A tyrosine on a β-strand, with a glutamate just before it and an arginine two places after, lay within the site where a nanobody (VHH) was modelled against its target. That target was a lasso peptide biosynthesis PqqD family chaperone from Nocardia, or possibly one domain of it. Every structure and binding effect described here was computed, not measured.

Target sequence: MDTTTPRPGLSFVRTEYGGVVLDLKQGEYWRLNPVGAEVFASLLAGDAADPVAAVLDRFDVDAVTAQRDVAELVSHLRAVGLVPS

Starting nanobody: QVQLVESGGGLVQAGGSLRLSCAASGFTVSTFDMAWFRRAPGKEREFVAAILIILGDTFYTDSVKGRFTISRDHAKNTVSLQMNSLRPEDTAVYYCAARRPKFDLGQDPRYWGQGTRVTVSA

Co-folded model of the target and the binder:
Amino acid sequence: MDTTTPRPGLSFVRTEYGGVVLDLKQGEYWRLNPVGAEVFASLLAGDAADPVAAVLDRFDVDAVTAQRDVAELVSHLRAVGLVPS
Amino acid sequence: QVQLVESGGGLVQAGGSLRLSCAASGFTVSTFDMAWFRRAPGKEREFVAAILIILGDTFYTDSVKGRFTISRDHAKNTVSLQMNSLRPEDTAVYYCAARRPKFDLGQDPRYWGQGTRVTVSA
């Protein structure tokens, strides 16, 4: 069981300032800032996903900060039900 | 105080049309995310259609796509749901809903109207 893959039934739309995750069955949506959008897009790639690498490649942050931010975001995604617990 | 009042429900034959209206007060419909939900007898409330501010676009559940149209009238401060090609399974109480857009993973509670009943006879 992949614990970081987003649950099925979601759509992802990139915006100029990040992204939006949509659940049209439930009529819910969640906003992501630019880092969050890149992390979420990486998680959608599945088993080959490396969201920390994606953040380091796209943003000027150190590795410790990237690891912490990714872990915090994944925890939030689980808390709101976008990634299975 | 935010208030939403739905109208336009009624009895209609399958294949017919109805237009629901939602009058909003206490806010401007163009600044909130606006949606229609419905609850069929014995079932949980389900999403029907929305206008989302962040995307500037409309969204529909699959079962109504191509048949229903959500729109807003800024001058009247209303949101409407045009329902065409109605089917018996569209029978439900229809609710207007409003929510302030948020810029993080948090979710504000929705404000809800009291609902308007739509019955589609075979």

Numbering ran sequentially along each chain, without an antibody scheme. At the start, the binder's CDR1 met target Y29, CDR2 covered the patch around target T15, V20 and L22, and CDR3 followed the target strand from G27 to L32 and reached a helix. Each mutant was made from, and compared with, the baseline, meaning the best design up to that point.

The first mutant carried F59K in CDR2, replacing a phenylalanine that rested against target L22. It ranked worse than the starting design, which remained the baseline. No reliable pose emerged, so the reason could only be guessed: a flexible, charged lysine was probably a poor partner for a leucine that an aromatic ring had covered.

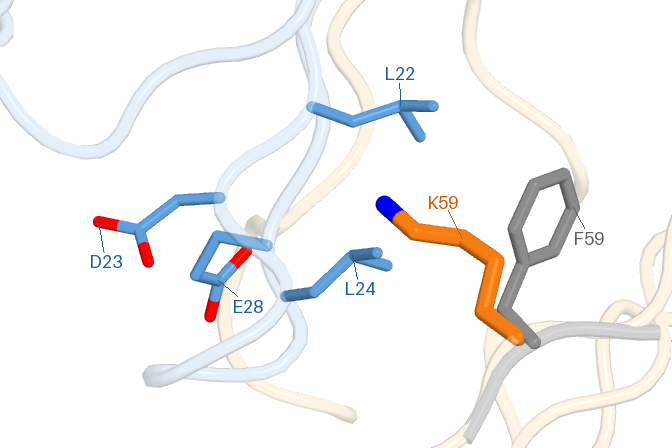
F59K laid onto the earlier design's pose, with the old side chain gray, the new one orange and target L22, D23, L24 and E28 blue. These views use one predicted model apiece and draw its polar contacts as dashes; some don't hold up in repeat predictions, and the text doesn't count them.

L55E put an acid in place of a CDR2 leucine that touched target T15 and V20. The substitution was predicted to boost binding and was carried forward. The contacts did not explain the gain, since the new glutamate sat close to target E16, where like charges would ordinarily repel.

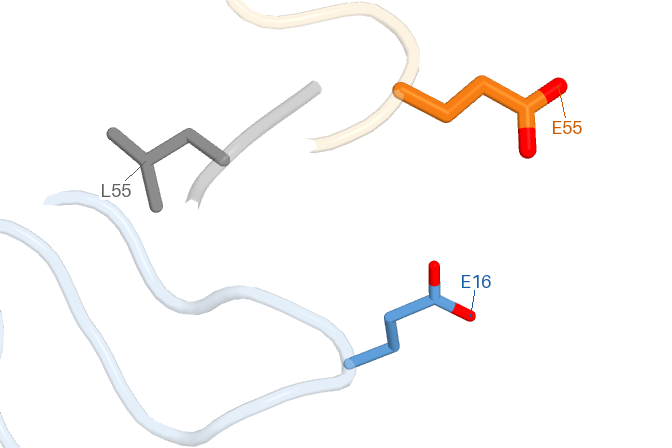
L55E beside target E16, with the old binder laid onto the new pose.

I54E and P101Q came together. In CDR2, I54 had leaned on target Y17, while P101 in CDR3 only grazed target R31. This mutant scored far below the baseline and was dropped. It could not be placed on the target with confidence, and neither substitution could be blamed alone, although removing a proline may have loosened the CDR3 loop.

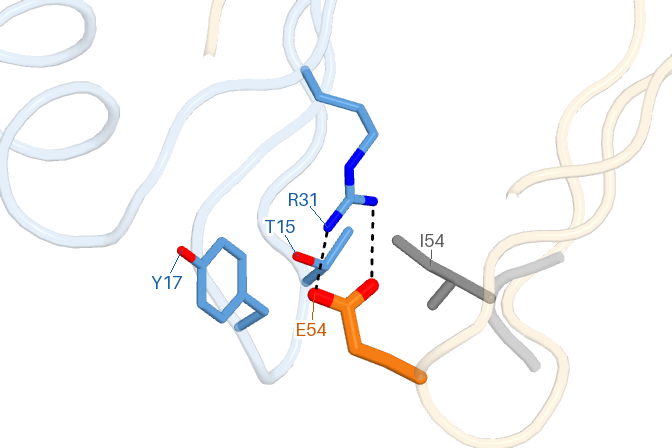
The I54E substitution, shown with target T15, Y17 and R31.

With D57Y, a CDR2 aspartate in marginal contact with target T15 became a tyrosine. The mutant was predicted to bind more tightly and became the baseline. Its new ring lay against target V13 and L22, while the binder's framework residue F47 lost contact with target L24. Covering those nonpolar side chains, something an aspartate does poorly, probably outweighed the loss.

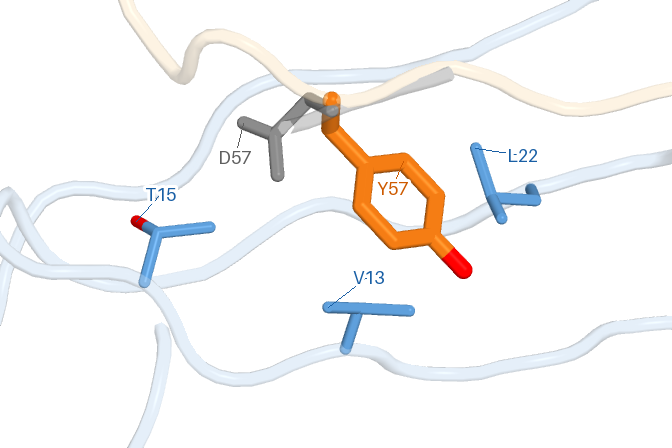
D57Y among target V13, T15 and L22.

L52F enlarged a CDR2 residue that was nestled against target V20 and Y29. It was predicted to diminish binding, so leucine stayed. The phenylalanine kept both partners and also reached target L22 and R31. Elsewhere, binder F37, F47 and Y57 gained contacts with target G27, L24 and T15 respectively, but binder F59 came away from target L24 and Y29. The larger ring may have crowded F59, and the added contacts evidently did not compensate.

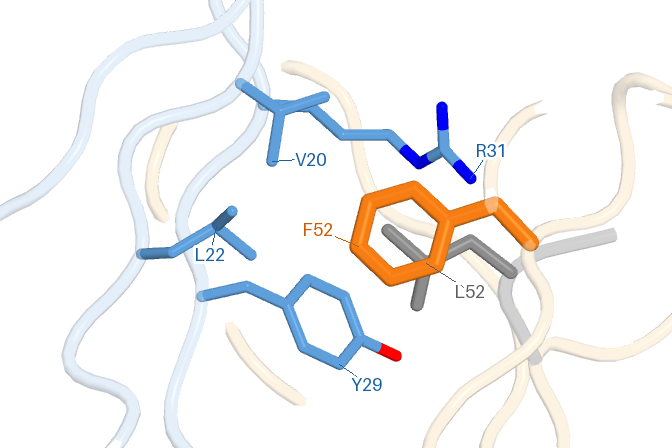
L52F with target V20, L22, Y29 and R31.

In P101Y, the CDR3 proline that lightly brushed target R31 was exchanged for tyrosine. The result ranked far worse and was set aside. Modelling gave no dependable pose. Because proline restricts the backbone, it may have served mainly to shape the loop, though a tyrosine might also have been too bulky there.

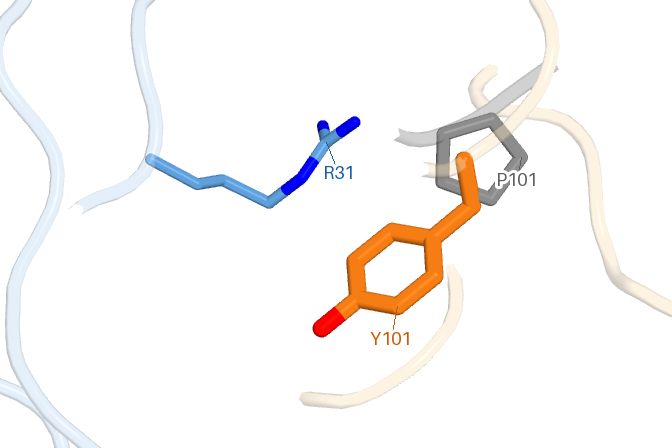
P101Y next to target R31.

Another mutant combined I54E and Y57I, both in CDR2. The isoleucine at 54 had contacted target Y17 and R31, and the tyrosine at 57 had covered target V13 and L22. The pair scored above the baseline, and both substitutions were kept. Binder E54 formed a salt bridge with target R31 and lay against it and T15, whereas I57 only skimmed target V13, T15 and V20. Binder F59 gained target G27, and binder L105 lost target W30. The new charge pair was a plausible source of the gain, but neither substitution was tested alone.

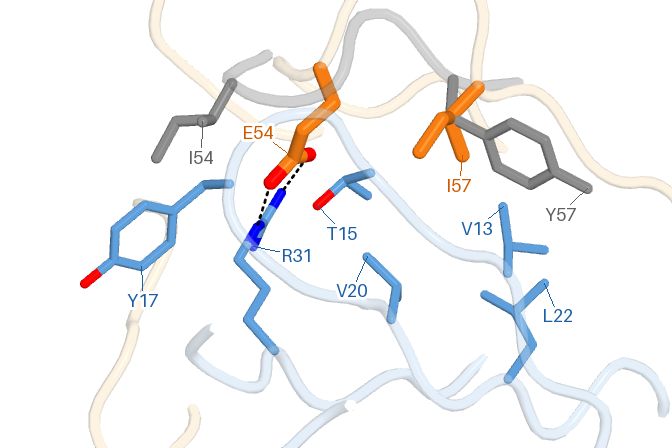
I54E and Y57I with target V13, T15, Y17, V20, L22 and R31.

I57Y was then paired with Q107F. Binder I57 had made only glancing contacts, while Q107 in CDR3 hydrogen-bonded to target E28 and the backbone of Y29 and rested on W30. The combination was predicted to be severely damaging and was not retained. Y57 touched target V13, and F107 lay over target E28, Y29 and W30 without the hydrogen bonds. As tyrosine at 57 had been favorable earlier, losing the glutamine's polar contacts seemed the likelier cause.

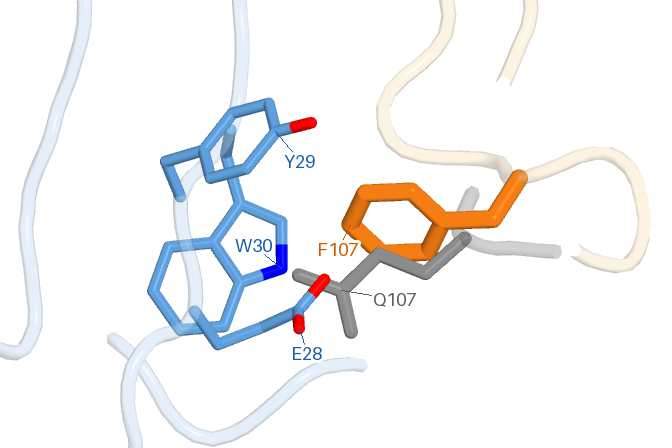
The Q107F substitution beside target E28, Y29 and W30.

D33Y and L52W introduced aromatic side chains into CDR1 and CDR2. Binder D33 had lain against target Y29, hydrogen-bonded to it and formed a salt bridge with target R31; binder L52 had touched target V20 and Y29. Predicted to bind far more weakly, this mutant left the baseline unchanged. Its pose was too uncertain to read. Lost charge pairing and crowding around target Y29 were both possible, and the two substitutions could not be separated.

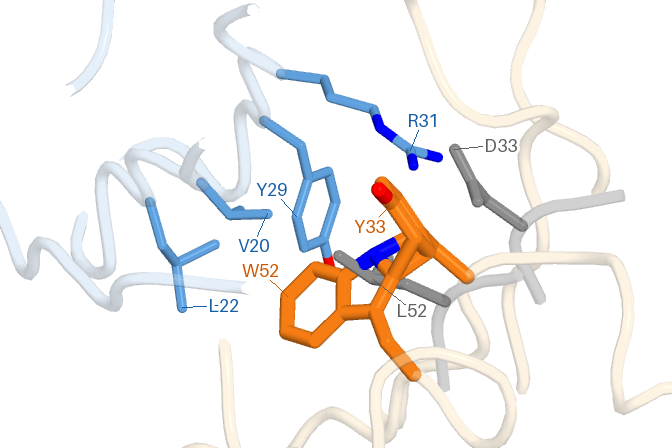
D33Y and L52W with target V20, L22, Y29 and R31.

Within CDR3, R99K was combined with P101Q. The arginine had formed a salt bridge with target E28, and the proline had sat at the edge of target R31. This mutant ranked far worse and was discarded. Yet K99 kept the salt bridge, both new residues touched target Y29, and Q101 hydrogen-bonded to its backbone, although binder Q107 slipped off target W30. These contacts hardly accounted for so large a drop. The earlier mutants lacking P101 had also fared badly, which suggested a role for loop shape without ruling out a cost from the lysine.

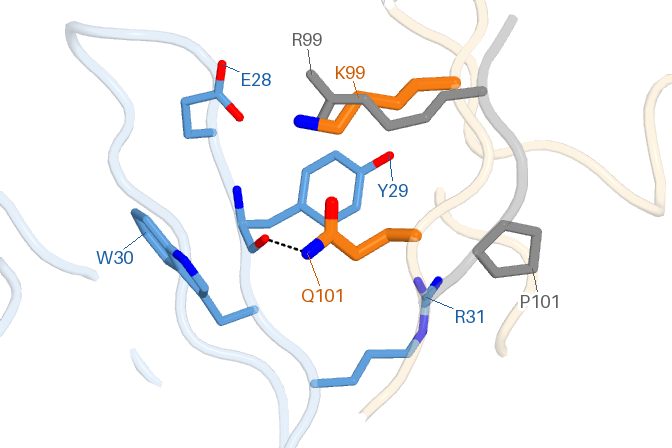
R99K and P101Q along target E28, Y29, W30 and R31.

D33W changed only the CDR1 aspartate that linked target Y29 and R31. It scored far below the baseline, and the aspartate was retained. No trustworthy model of the complex resulted. Tryptophan could not have replaced the salt bridge to the arginine, and its size may have been a further burden.

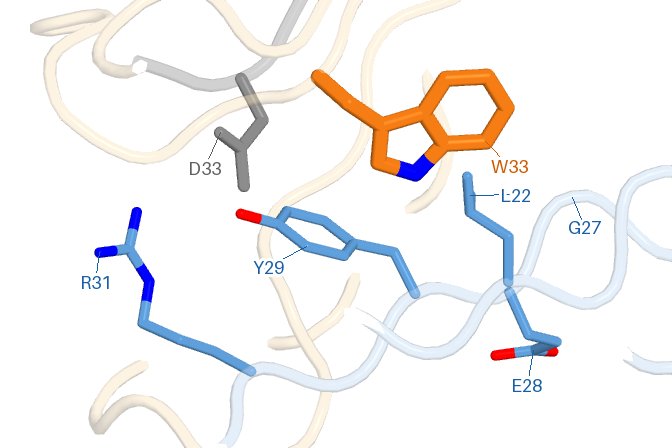
D33W with target L22, G27, E28, Y29 and R31.

L105G removed the CDR3 side chain that reached target L32 and the helix residue H76. The mutant was predicted to bind more weakly and was not carried forward. The glycine made a backbone-to-backbone hydrogen bond with target R31, while binder L52 lost target V20 and binder E54 lost target T15. That bond apparently did not repay the loss of the leucine's nonpolar contact.

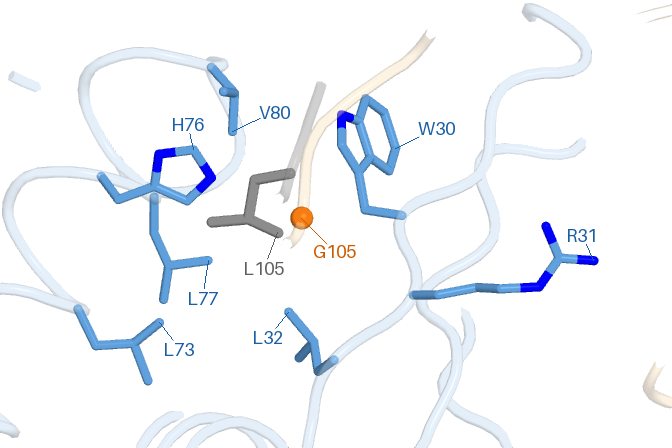
L105G with target W30, R31, L32, L73, H76, L77 and V80.

D33M placed a flexible, uncharged side chain where the aspartate had hydrogen-bonded to target Y29 and paired with target R31. It was predicted to diminish binding sharply, so the baseline held. Again the binder had no well-defined placement. Since methionine, like the aromatic replacements, ranked far lower, the loss of a short acidic side chain seemed a better explanation than ring bulk alone.

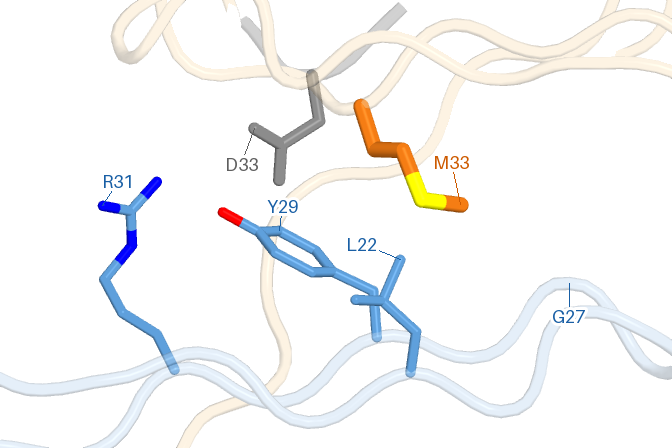
D33M near target L22, G27, Y29 and R31.

F103G stripped the ring from a CDR3 residue that lay against target R31. The substitution was predicted to be tolerated, ranking about level with the baseline, which kept its phenylalanine. Glycine scarcely reached the arginine, but binder E55 gained contacts with target T15, V20 and R31 as binder E54 lost T15. Either the ring contributed little or the adjustment in CDR2 made up for it.

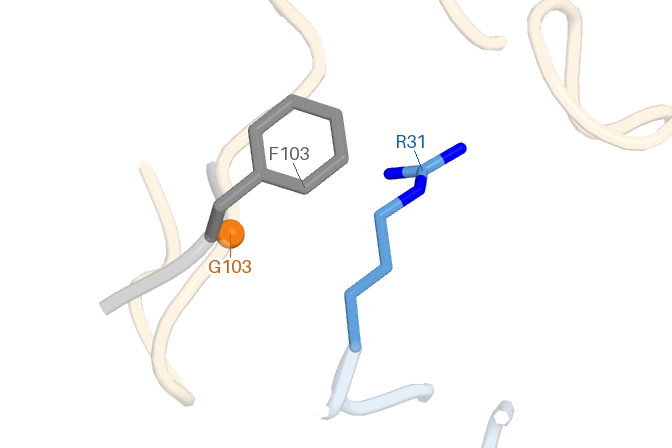
F103G beside target R31.

R110V replaced a CDR3 arginine that formed a salt bridge with target E28 and a hydrogen bond to the backbone of target G27. The mutant scored far below the baseline and was dropped. Valine found no lasting contact with the target, and binder F47, F59 and Q107 lost their contacts with target Q26, G27 and W30 respectively. The long, charged arginine had probably secured this end of the strand and helped hold those other residues in place.

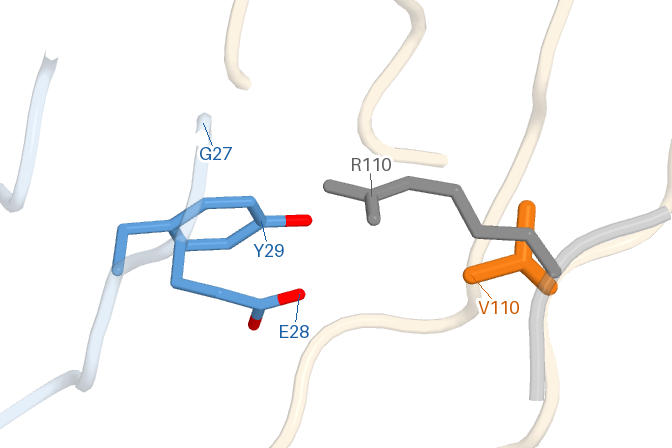
R110V with target G27, E28 and Y29.

L52W and F59M were made together in CDR2. The leucine had touched target V20 and Y29, and the phenylalanine had spread across target L22, L24, G27 and Y29. The pair was predicted to be highly damaging and was not kept. W52 retained the leucine's partners, while M59 touched target V13, L22 and L24 but no longer G27 or Y29. As with L52F, a larger residue at 52 coincided with position 59 losing target Y29, which may have mattered, though the blame could not be divided.

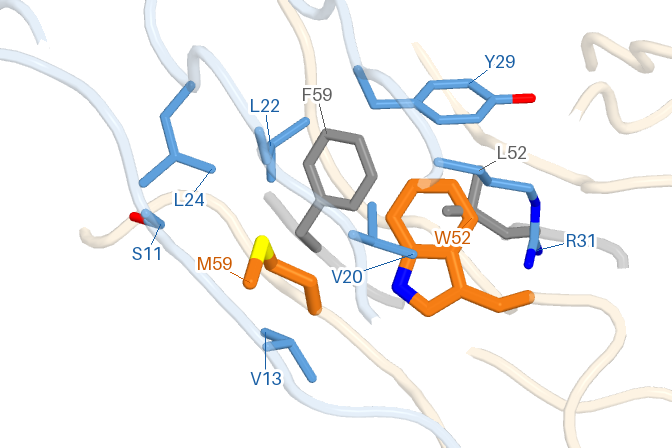
F59M and L52W with target S11, V13, V20, L22, L24, Y29 and R31.

The best design overall was the baseline established by the I54E and Y57I mutant. It differed from the start by I54E, L55E and D57I, ranked far better than the start, and had a confidently predicted interface.

Final nanobody: QVQLVESGGGLVQAGGSLRLSCAASGFTVSTFDMAWFRRAPGKEREFVAAILIEEGITFYTDSVKGRFTISRDHAKNTVSLQMNSLRPEDTAVYYCAARRPKFDLGQDPRYWGQGTRVTVSA

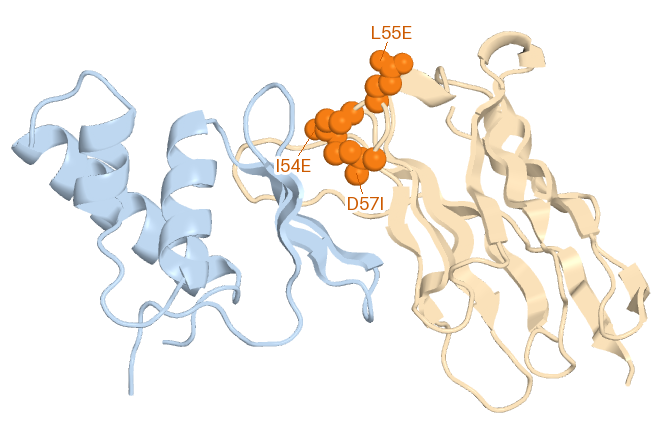
The whole final complex, with the target pale blue, the binder pale orange and the side chains that differ from the start as orange spheres.

The predictions favored a binder that met the target strand from G27 to R31 with matching polar groups. That meant a short acid at binder position 33 for target Y29 and R31, arginine at 110 for target E28 and the G27 backbone, and, on evidence from paired substitutions only, glutamate at 54, arginine at 99 and glutamine at 107. Around this core they favored nonpolar side chains of suitable size: leucine at 52 against target V20 and Y29, phenylalanine at 59 across target L22, L24 and Y29, and leucine at 105 against target L32 and H76.

Glutamate was preferred to leucine at binder position 55 for no clear reason, position 57 accepted tyrosine or isoleucine, and the ring at 103 appeared dispensable. The changes to avoid, by these predictions, were replacing P101, enlarging residue 52, putting lysine at 59, removing the side chain at 105, and trading the polar groups at 33, 110 and probably 107 for nonpolar or aromatic ones.